Target, a glutaredoxin from Gammaproteobacteria: MKILEKIKNQISSNNIIIYMKGSPNNPKCGFSSKAVKIISYYTNKFVYIDVLENENIRSFLPQYSHWPTFPQIWINGKFIGGCDIIVKMFNNGELKKMINNKK

Starting antibody Fv: VH: QVQLQQSGAELVRPGTSVKVSCKASGYTFTSDIIQWIKQRPGQGLEWIGVIILFSGGTDYNANFKGKATLTADKSSSIVYMQLSSLTSDDSAVYFCARSDRSILGAFAYWGQGTTLTVSS VL: DVVMTQTPLSLPVSLGDQASISCSSSQSLLNDDGLTFLHWYLQKPGQSPKLLIYKVSNRYSGVPDRFSGSGSGTYFTLKISRVEAEDLGVYFCSQLHKTRSTFGGGTKLEIK

Predicted starting complex, target first:
């Protein structure tokens, strides 16, 4: 499937990639807004994909990730979680460690 | 093939804790998400929670917050469920499960189950 | 939390009969992407559940075509066109809403 190869390449080519509804400057969902604010607190070196502008990614990423919702945060090629998990990792310091880890 | 191998049956006393394991094997995954399900004797299935292997991130059914704790050892692909403050209501079969790669939210792969008996 | 209500609780049949099992949900299972994550399982005594139908109507690999699923919104049906002995056991529906799953109470398919 061509779209699944595209997703695989996006994830492997970027240290931090966020699949979200909207963009960091104009999020379209409260969960996406909160997740991107937390990532932005630690780094401006991340890539995002607005799934509202990329309907094929919106449809196929949940199959690839086995996770049904957005946002989806991927770090160093691994699925990390959505908004609630990122909040927990922010509060317990694990997100800082993961973002600051050498690539 | 994907396989989920669970630890063996447990007979424990009320007020204690128990830790059961689920070892995943088969494919190499960039996303590996394990679910836990409870089944009391002669009764239905109750979702306990989910764990994301690589982050250790979890989400729980409200009925199991404070009862169940999910952890993961990503180097060995083992997830654990600890049940605390055991009572007779915790006597059940506990399954770990996961989806097939292409079938979101449908549990295609199930462990064999771990029977927990809490005897007073 | 989405509550799944399954009927009947017990379904006695003769081999070769058609069987029909229903699930209803406390809210629509149609998500924002136009998908419905309503699944069906069979559990035989002493075994783990086995996936039969996923996303309302899709048969999982190896499932005979005498099994079919249908429905939308809040009401869903599993049908078995000709019951065989291997089909006996307890049937469960499940749904996924956001990241959380819930199950119906089960339907025991048994010989009359």
């Amino acid at each position: 499937m061509k779209i699944l190869e595209k997703i695989k390449n996006q994830i492997s080519s970027n240290n931090i990639i966020i699949y979200m509804k909207g963009s960091p400057n104009n999020p379209k969902c409260g969960f996406s807004s909160k997740a991107v604010k937390i990532i932005s607190y630690y780094t401006n070196k991340f890539v995002y994909i607005d799934v509202l502008e990329n309907e094929n990614i919106r449809s196929f990423l949940p199959q690839y990730s086995h996770w049904p919702t957005f946002p989806q945060i991927w770090i160093n090629g691994k699925f990390i979680g959505g908004c609630d998990i990122i909040v927990k990792m922010f509060n317990n310091g694990e997100l800082k460690k993961m973002i600051n880890n050498k690539k | 093939q994907v396989q989920l191998q669970q630890s063996g049956a447990e007979l424990v006393r009320p007020g204690t804790s128990v830790k059961v394991s689920c070892k995943a094997s088969g494919y190499t995954f960039t996303s590996d998400i394990i679910q836990w399900i409870k089944q009391r004797p002669g009764q239905g299935l109750e979702w306990i929670g989910v764990i994301i292997l690589f982050s250790g991130g979890t989400d729980y059914n409200a009925n199991f917050k404070g009862k169940a704790t999910l952890t993961a050892d990503k180097s060995s692909s083992i997830v654990y469920m600890q049940l605390s403050s055991l009572t007779s209501d915790d006597s059940a079969v506990y399954f770990c499960a996961r989806s097939d790669r292409s079938i979101l939210g449908a549990f295609a792969y199930w462990g064999q189950g771990t029977t927990l008996t809490v005897s007073s | 939390d989405v509550v799944m209500t399954q009927t009947p609780l017990s379904l006695p049949v003769s081999l070769g009969d058609q069987a029909s099992i229903s699930c209803s949900s406390s809210q629509s299972l149609l998500n924002d992407d136009g998908l419905t994550f309503l699944h069906w399982y069979l559990q035989k005594p002493g075994q783990s559940p086995k996936l039969l139908i996923y996303k309302v109507s899709n048969r999982y690999s190896g499932v005979p075509d005498r099994f079919s699923g249908s429905g939308s919104g809040t009401y869903f049906t599993l049908k078995i066109s000709r019951v065989e002995a291997e089909d006996l056991g307890v049937y469960f529906c499940s749904q996924l809403h956001k990241t959380r799953s819930t199950f119906g109470g089960g339907t025991k398919l048994e010989i009359k």

The antibody starts on a target loop containing His66, Trp67 and Pro68, the strand around Phe79, and the helix bearing Ile85 and Lys88. Numbering is sequential along each chain. Residues marked heavy-chain or light-chain are the antibody's; all others are the target's. Every structure and outcome here is a model's prediction, untested by experiment. Each mutant is made from and compared with the template, the best design so far.

Problem: What does changing heavy-chain isoleucine 33 to histidine do?

Solution: It is predicted to be very harmful. Heavy-chain Ile33, in CDR-H1, packs against His66, Trp67 and Phe79, and the mutant has no reliable pose. A polar ring probably suits this aromatic patch poorly.

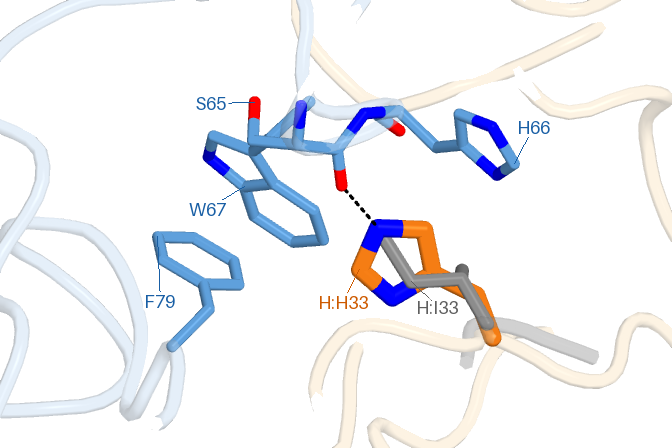
Heavy-chain isoleucine 33 to histidine near His66, Trp67 and Phe79, with the old side chain gray, the new orange and the target blue. Throughout, dashed lines are the polar contacts of just the one model drawn; the text follows the consensus of the predictions, so the two can differ.

Problem: How do heavy-chain glycine 57 to alanine, serine 99 to lysine and leucine 104 to glycine fare together?

Solution: The mutant scores far below the template, with no dependable placement. Heavy-chain Leu104, in CDR-H3, rests on Pro62, His66, Trp67 and Pro68, while the other two hardly reach the target. Removing that nonpolar side chain is a plausible cause.

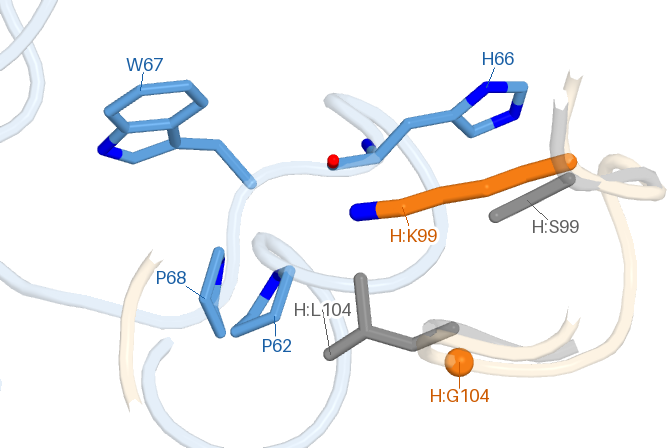
Heavy-chain leucine 104 to glycine and serine 99 to lysine near His66, Trp67 and Pro68.

Problem: What about heavy-chain glycine 57 to valine with serine 99 to tyrosine?

Solution: The pair is predicted to be helpful and enters the template. Heavy-chain Val57, in CDR-H2, packs on Ile80 and Met89, a nonpolar surface that glycine could not cover. Heavy-chain Tyr99 only grazes His66 and Pro68. The pose also shifts, trading CDR-H1 bonds to Phe79 and Ser65 for one from heavy-chain Asp32 to His66, so the credit cannot be divided.

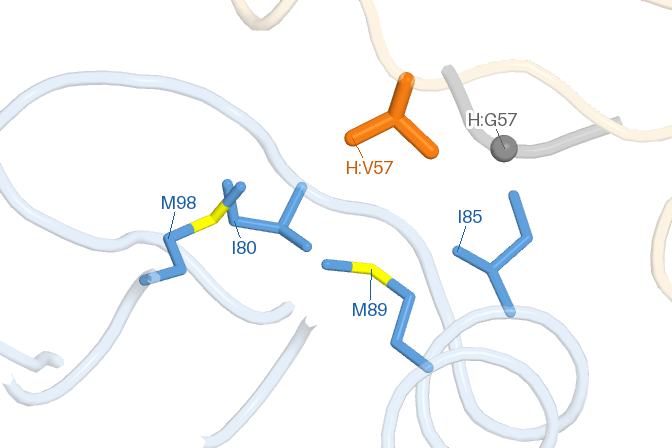
Heavy-chain glycine 57 to valine near Ile80, Ile85 and Met89.

Problem: What follows from heavy-chain aspartate 59 to serine with light-chain aspartate 32 to glutamate?

Solution: A much weaker binder is expected, and no pose is trustworthy. Heavy-chain Asp59 packs on Ile85 but sits near the like-charged Asp84; light-chain Asp32 just brushes Lys21 and Cys29. Any relief of repulsion seems to be outweighed.

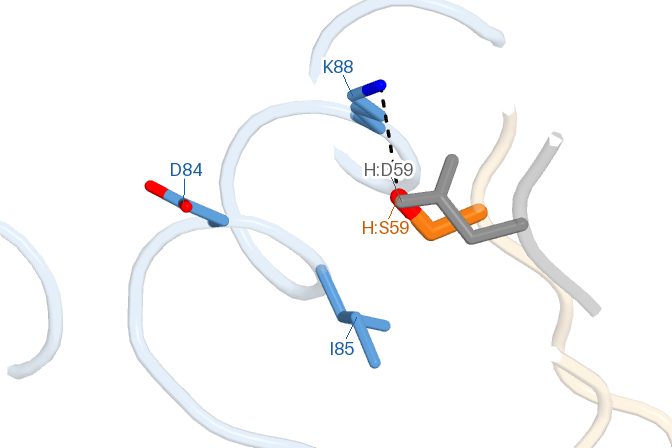
Heavy-chain aspartate 59 to serine near Asp84, Ile85 and Lys88.

Problem: How does heavy-chain aspartate 100 to asparagine compare?

Solution: It is predicted to bind far worse, without a settled pose. Heavy-chain Asp100 has no lasting target contact to explain this; its charge may help shape CDR-H3.

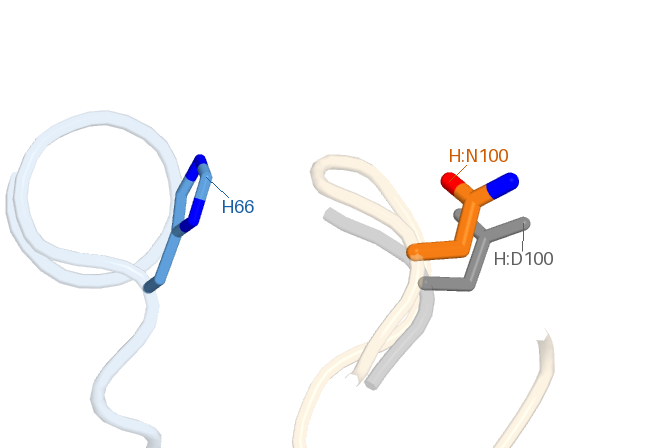
Heavy-chain aspartate 100 to asparagine near His66.

Problem: What happens with heavy-chain isoleucine 33 to arginine, isoleucine 52 to leucine and arginine 101 to proline?

Solution: This mutant scores far below the template and cannot be reliably placed. Heavy-chain Ile33 covers His66 and Trp67, and heavy-chain Ile52 covers Phe79. A charge among these rings may be costly, though proline could also distort CDR-H3.

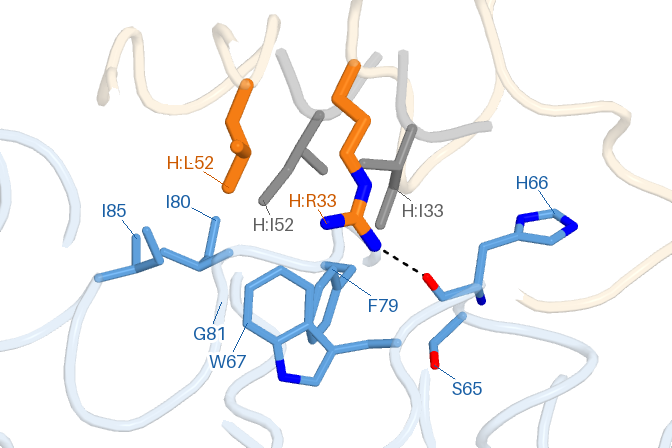
Heavy-chain isoleucine 33 to arginine and isoleucine 52 to leucine near His66, Trp67 and Phe79.

Problem: What about light-chain phenylalanine 37 to leucine with threonine 99 to methionine?

Solution: The pair is predicted to be very harmful, leaving the pose uncertain. Light-chain Phe37 lies against Pro68 and Thr69, and light-chain Thr99 touches Trp67 and hydrogen-bonds to Asp84. Losing either the ring against proline or the polar side chain could matter.

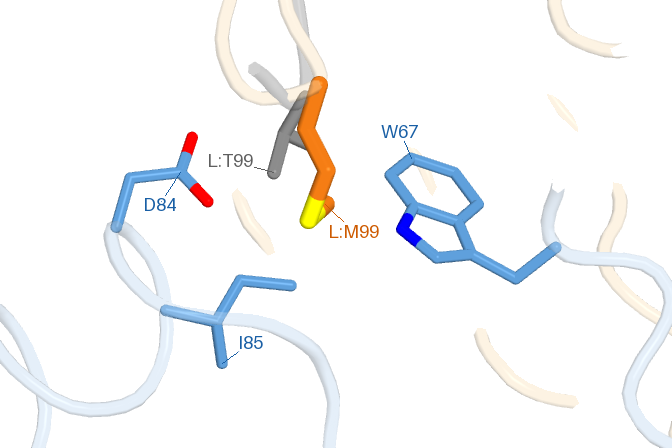
Light-chain threonine 99 to methionine near Trp67 and Asp84.

Problem: How do heavy-chain serine 31 to alanine, heavy-chain tyrosine 99 to valine and light-chain aspartate 33 to serine fare?

Solution: Predicted binding is far worse, with no convincing pose. Both heavy-chain residues touch the target only lightly, but light-chain Asp33 forms salt bridges with Lys21 and Arg58. Losing its charge is the likeliest explanation.

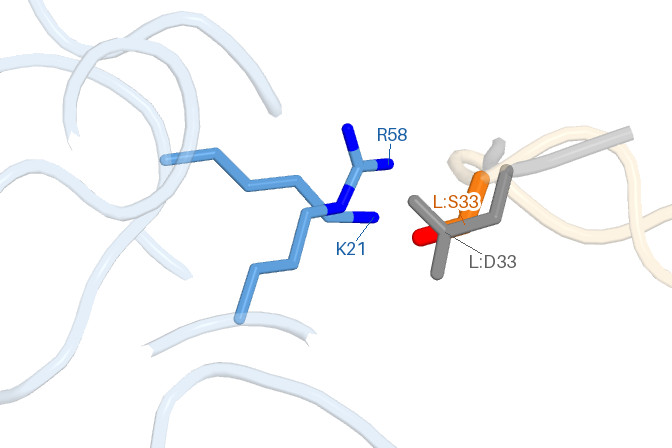
Light-chain aspartate 33 to serine near Lys21 and Arg58.

Problem: What comes of heavy-chain phenylalanine 54 to serine, heavy-chain leucine 104 to valine and light-chain threonine 99 to glutamate?

Solution: This mutant is expected to be a stronger binder and becomes the template. Heavy-chain Ser54 gives up packing on Trp74 but meets Lys78 and hydrogen-bonds to the Phe79 backbone. Heavy-chain Val104 keeps the leucine's contacts and adds Trp67. Light-chain Glu99 trades bonds to Asp84 for one to the Cys83 backbone, despite lying near Asp84's negative charge. No single change can be credited.

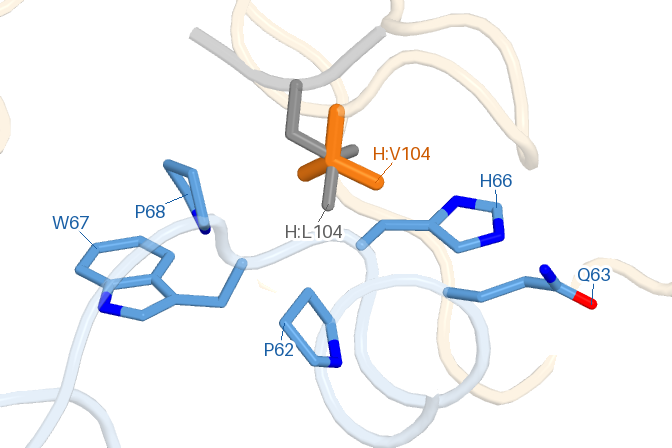
Heavy-chain leucine 104 to valine near Pro62, His66, Trp67 and Pro68.

Problem: What about heavy-chain isoleucine 33 to valine, heavy-chain threonine 58 to serine and light-chain phenylalanine 37 to tyrosine?

Solution: The combination is predicted to bind worse. Both heavy-chain positions keep their contacts, but light-chain Tyr37 slips away from Pro68. Light-chain Asp33 loses its salt bridges, although light-chain Asp32 picks up Lys21. The added hydroxyl may unsettle CDR-L1.

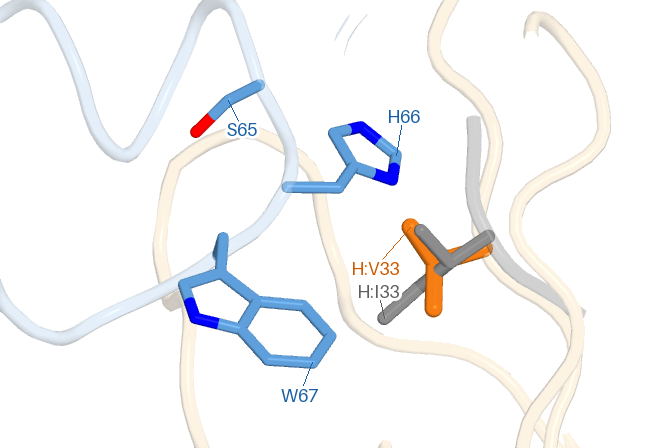
Heavy-chain isoleucine 33 to valine near His66 and Trp67.

Problem: How do heavy-chain serine 102 to aspartate, light-chain aspartate 32 to histidine and light-chain glutamate 99 to asparagine compare?

Solution: They are predicted to be harmless, with no gain, so the template stays. Light-chain His32 packs on Phe31, and heavy-chain Asp102 skims Gln63. Light-chain Asn99 sheds both the repulsion from Asp84 and the bond to Cys83, effects that may cancel.

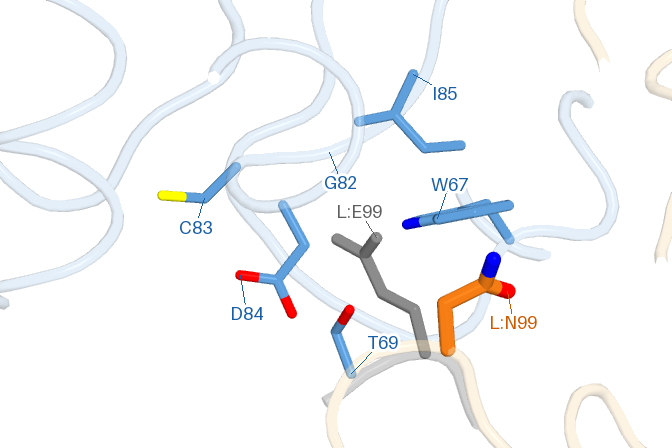
Light-chain glutamate 99 to asparagine near Trp67, Cys83 and Asp84.

Problem: What follows from heavy-chain isoleucine 52 to threonine with threonine 58 to alanine?

Solution: A much weaker binder is expected, with no reliable pose. Heavy-chain Thr58 bonds to Lys88 through its backbone, which alanine retains. Suspicion therefore falls on heavy-chain Ile52, whose packing on Trp67 and Phe79 a smaller, polar residue would struggle to replace.

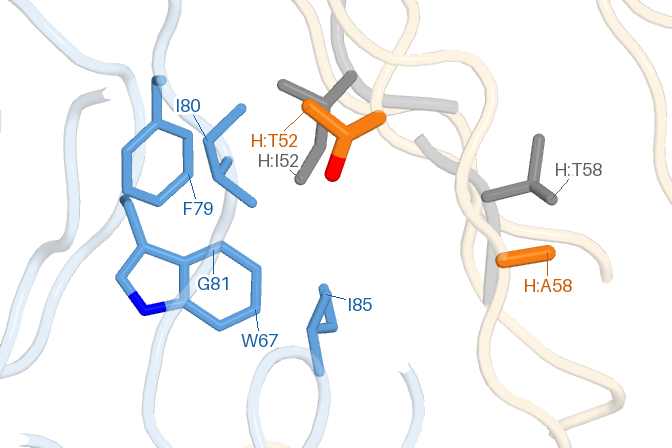
Heavy-chain isoleucine 52 to threonine and threonine 58 to alanine near Trp67 and Phe79.

Problem: What does heavy-chain phenylalanine 29 to tyrosine do?

Solution: It scores below the template. Neither ring steadily touches the target, yet heavy-chain Ser54 loses its bond to Phe79, suggesting an indirect effect on the loops.

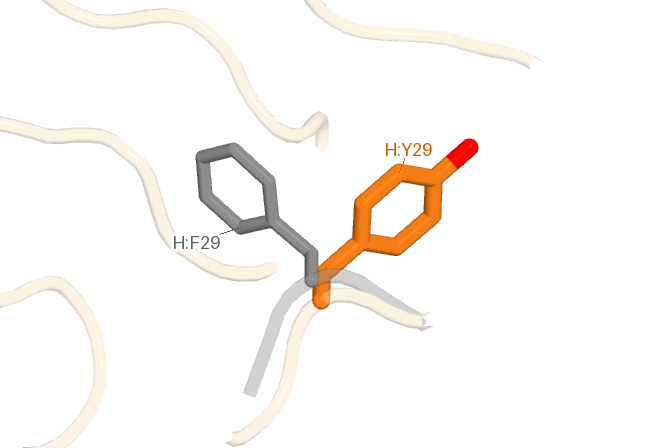
Heavy-chain phenylalanine 29 to tyrosine, with no target residue close enough to draw.

Problem: What about heavy-chain arginine 98 to lysine with arginine 101 to threonine?

Solution: The mutant scores level with the template and is not kept. Heavy-chain Lys98 lacks the arginine's hydrogen bond to His66, while heavy-chain Thr101 packs on His66 instead of Gln63, perhaps compensating.

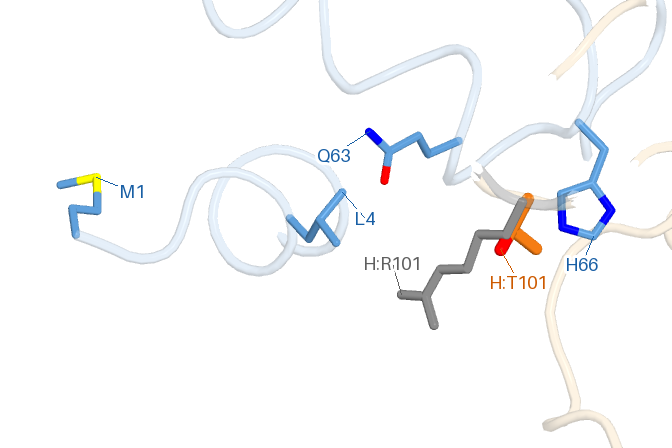
Heavy-chain arginine 101 to threonine near Gln63 and His66.

Problem: How does heavy-chain threonine 30 to leucine fare?

Solution: It is predicted to bind better and joins the template. The threonine had no stable contact, whereas heavy-chain Leu30 nestles among Leu4, Ile7, Lys8, Tyr64 and Trp74. Its backbone and that of heavy-chain Ser31 hydrogen-bond to the Tyr64 backbone, and heavy-chain Phe29 now packs on that residue. Filling this largely hydrophobic pocket probably anchors CDR-H1.

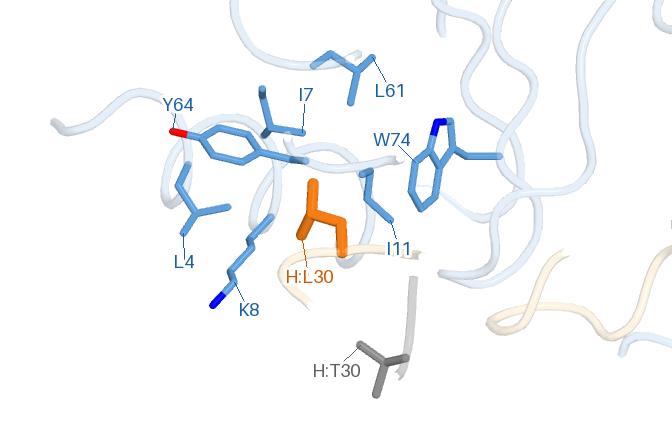
Heavy-chain threonine 30 to leucine near Leu4, Ile7, Lys8, Tyr64 and Trp74.

Problem: What does heavy-chain phenylalanine 29 to tryptophan do?

Solution: It is predicted to be harmless but no improvement, and the template stands. Both rings pack on Leu4 and Tyr64, so the extra bulk apparently adds little.

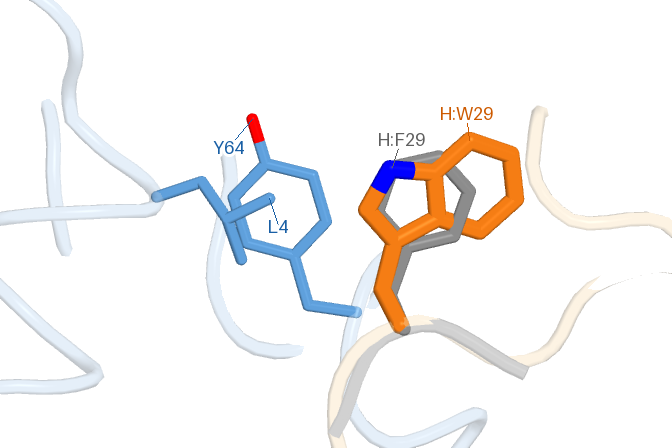
Heavy-chain phenylalanine 29 to tryptophan near Leu4 and Tyr64.

Problem: What comes of heavy-chain leucine 30 to phenylalanine with light-chain phenylalanine 37 to serine?

Solution: Predicted binding is far worse. Heavy-chain Phe30 touches only Tyr64, as if too bulky for the pocket, and the backbone bonds to Tyr64 disappear. Light-chain Ser37 also lets go of Pro68, so either change could be responsible.

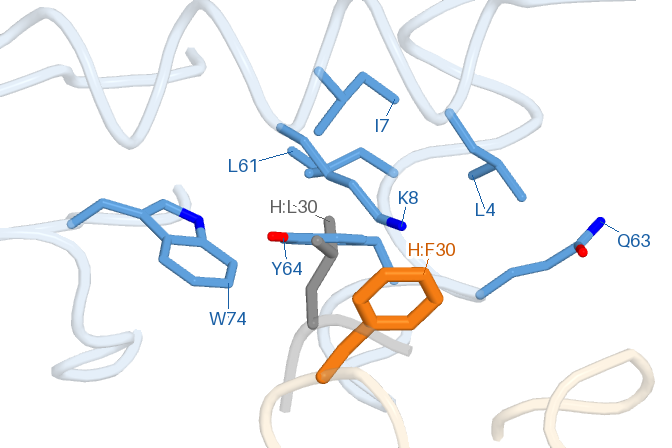
Heavy-chain leucine 30 to phenylalanine near Leu4, Tyr64 and Trp74.

The best design carries heavy-chain Leu30, Ser54, Val57, Tyr99 and Val104 with light-chain Glu99. It scores far above the start, and its modelled interface is confident.

Final antibody: VH: QVQLQQSGAELVRPGTSVKVSCKASGYTFLSDIIQWIKQRPGQGLEWIGVIILSSGVTDYNANFKGKATLTADKSSSIVYMQLSSLTSDDSAVYFCARYDRSIVGAFAYWGQGTTLTVSS VL: DVVMTQTPLSLPVSLGDQASISCSSSQSLLNDDGLTFLHWYLQKPGQSPKLLIYKVSNRYSGVPDRFSGSGSGTYFTLKISRVEAEDLGVYFCSQLHKERSTFGGGTKLEIK

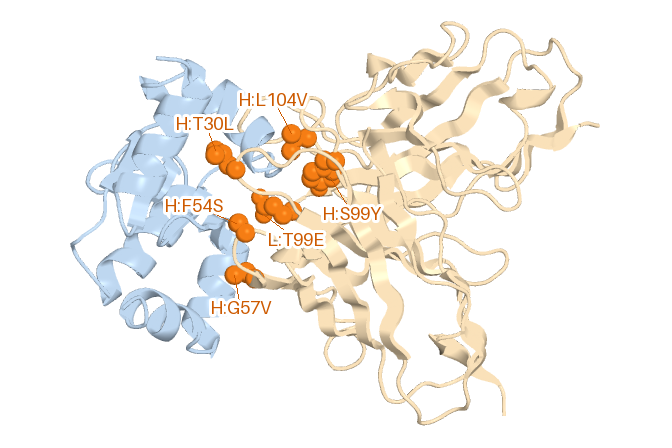
The final complex, with the target pale blue, the antibody pale orange and the side chains that differ from the start as orange spheres.

The predictions favor branched hydrophobic side chains at the core: heavy-chain Ile33, Ile52 and Val104 around Trp67, heavy-chain Val57 against Ile80, Ile85 and Met89, and heavy-chain Leu30 in the pocket by Tyr64. Of the adopted changes, only that leucine was tried alone. The predictions also favor light-chain Phe37 on Pro68, serines at heavy-chain 54 and 55 bonding to the Phe79 backbone, light-chain Asp33 facing Lys21 and Arg58, and heavy-chain Asp59 facing Lys88.

They argue against histidine at heavy-chain 33 and against neutralizing heavy-chain Asp100. With less certainty, since these changes came in combinations, they discourage stripping nonpolar bulk from heavy-chain 52 or 104, putting a ring at heavy-chain 30, and replacing light-chain Asp33 or Phe37.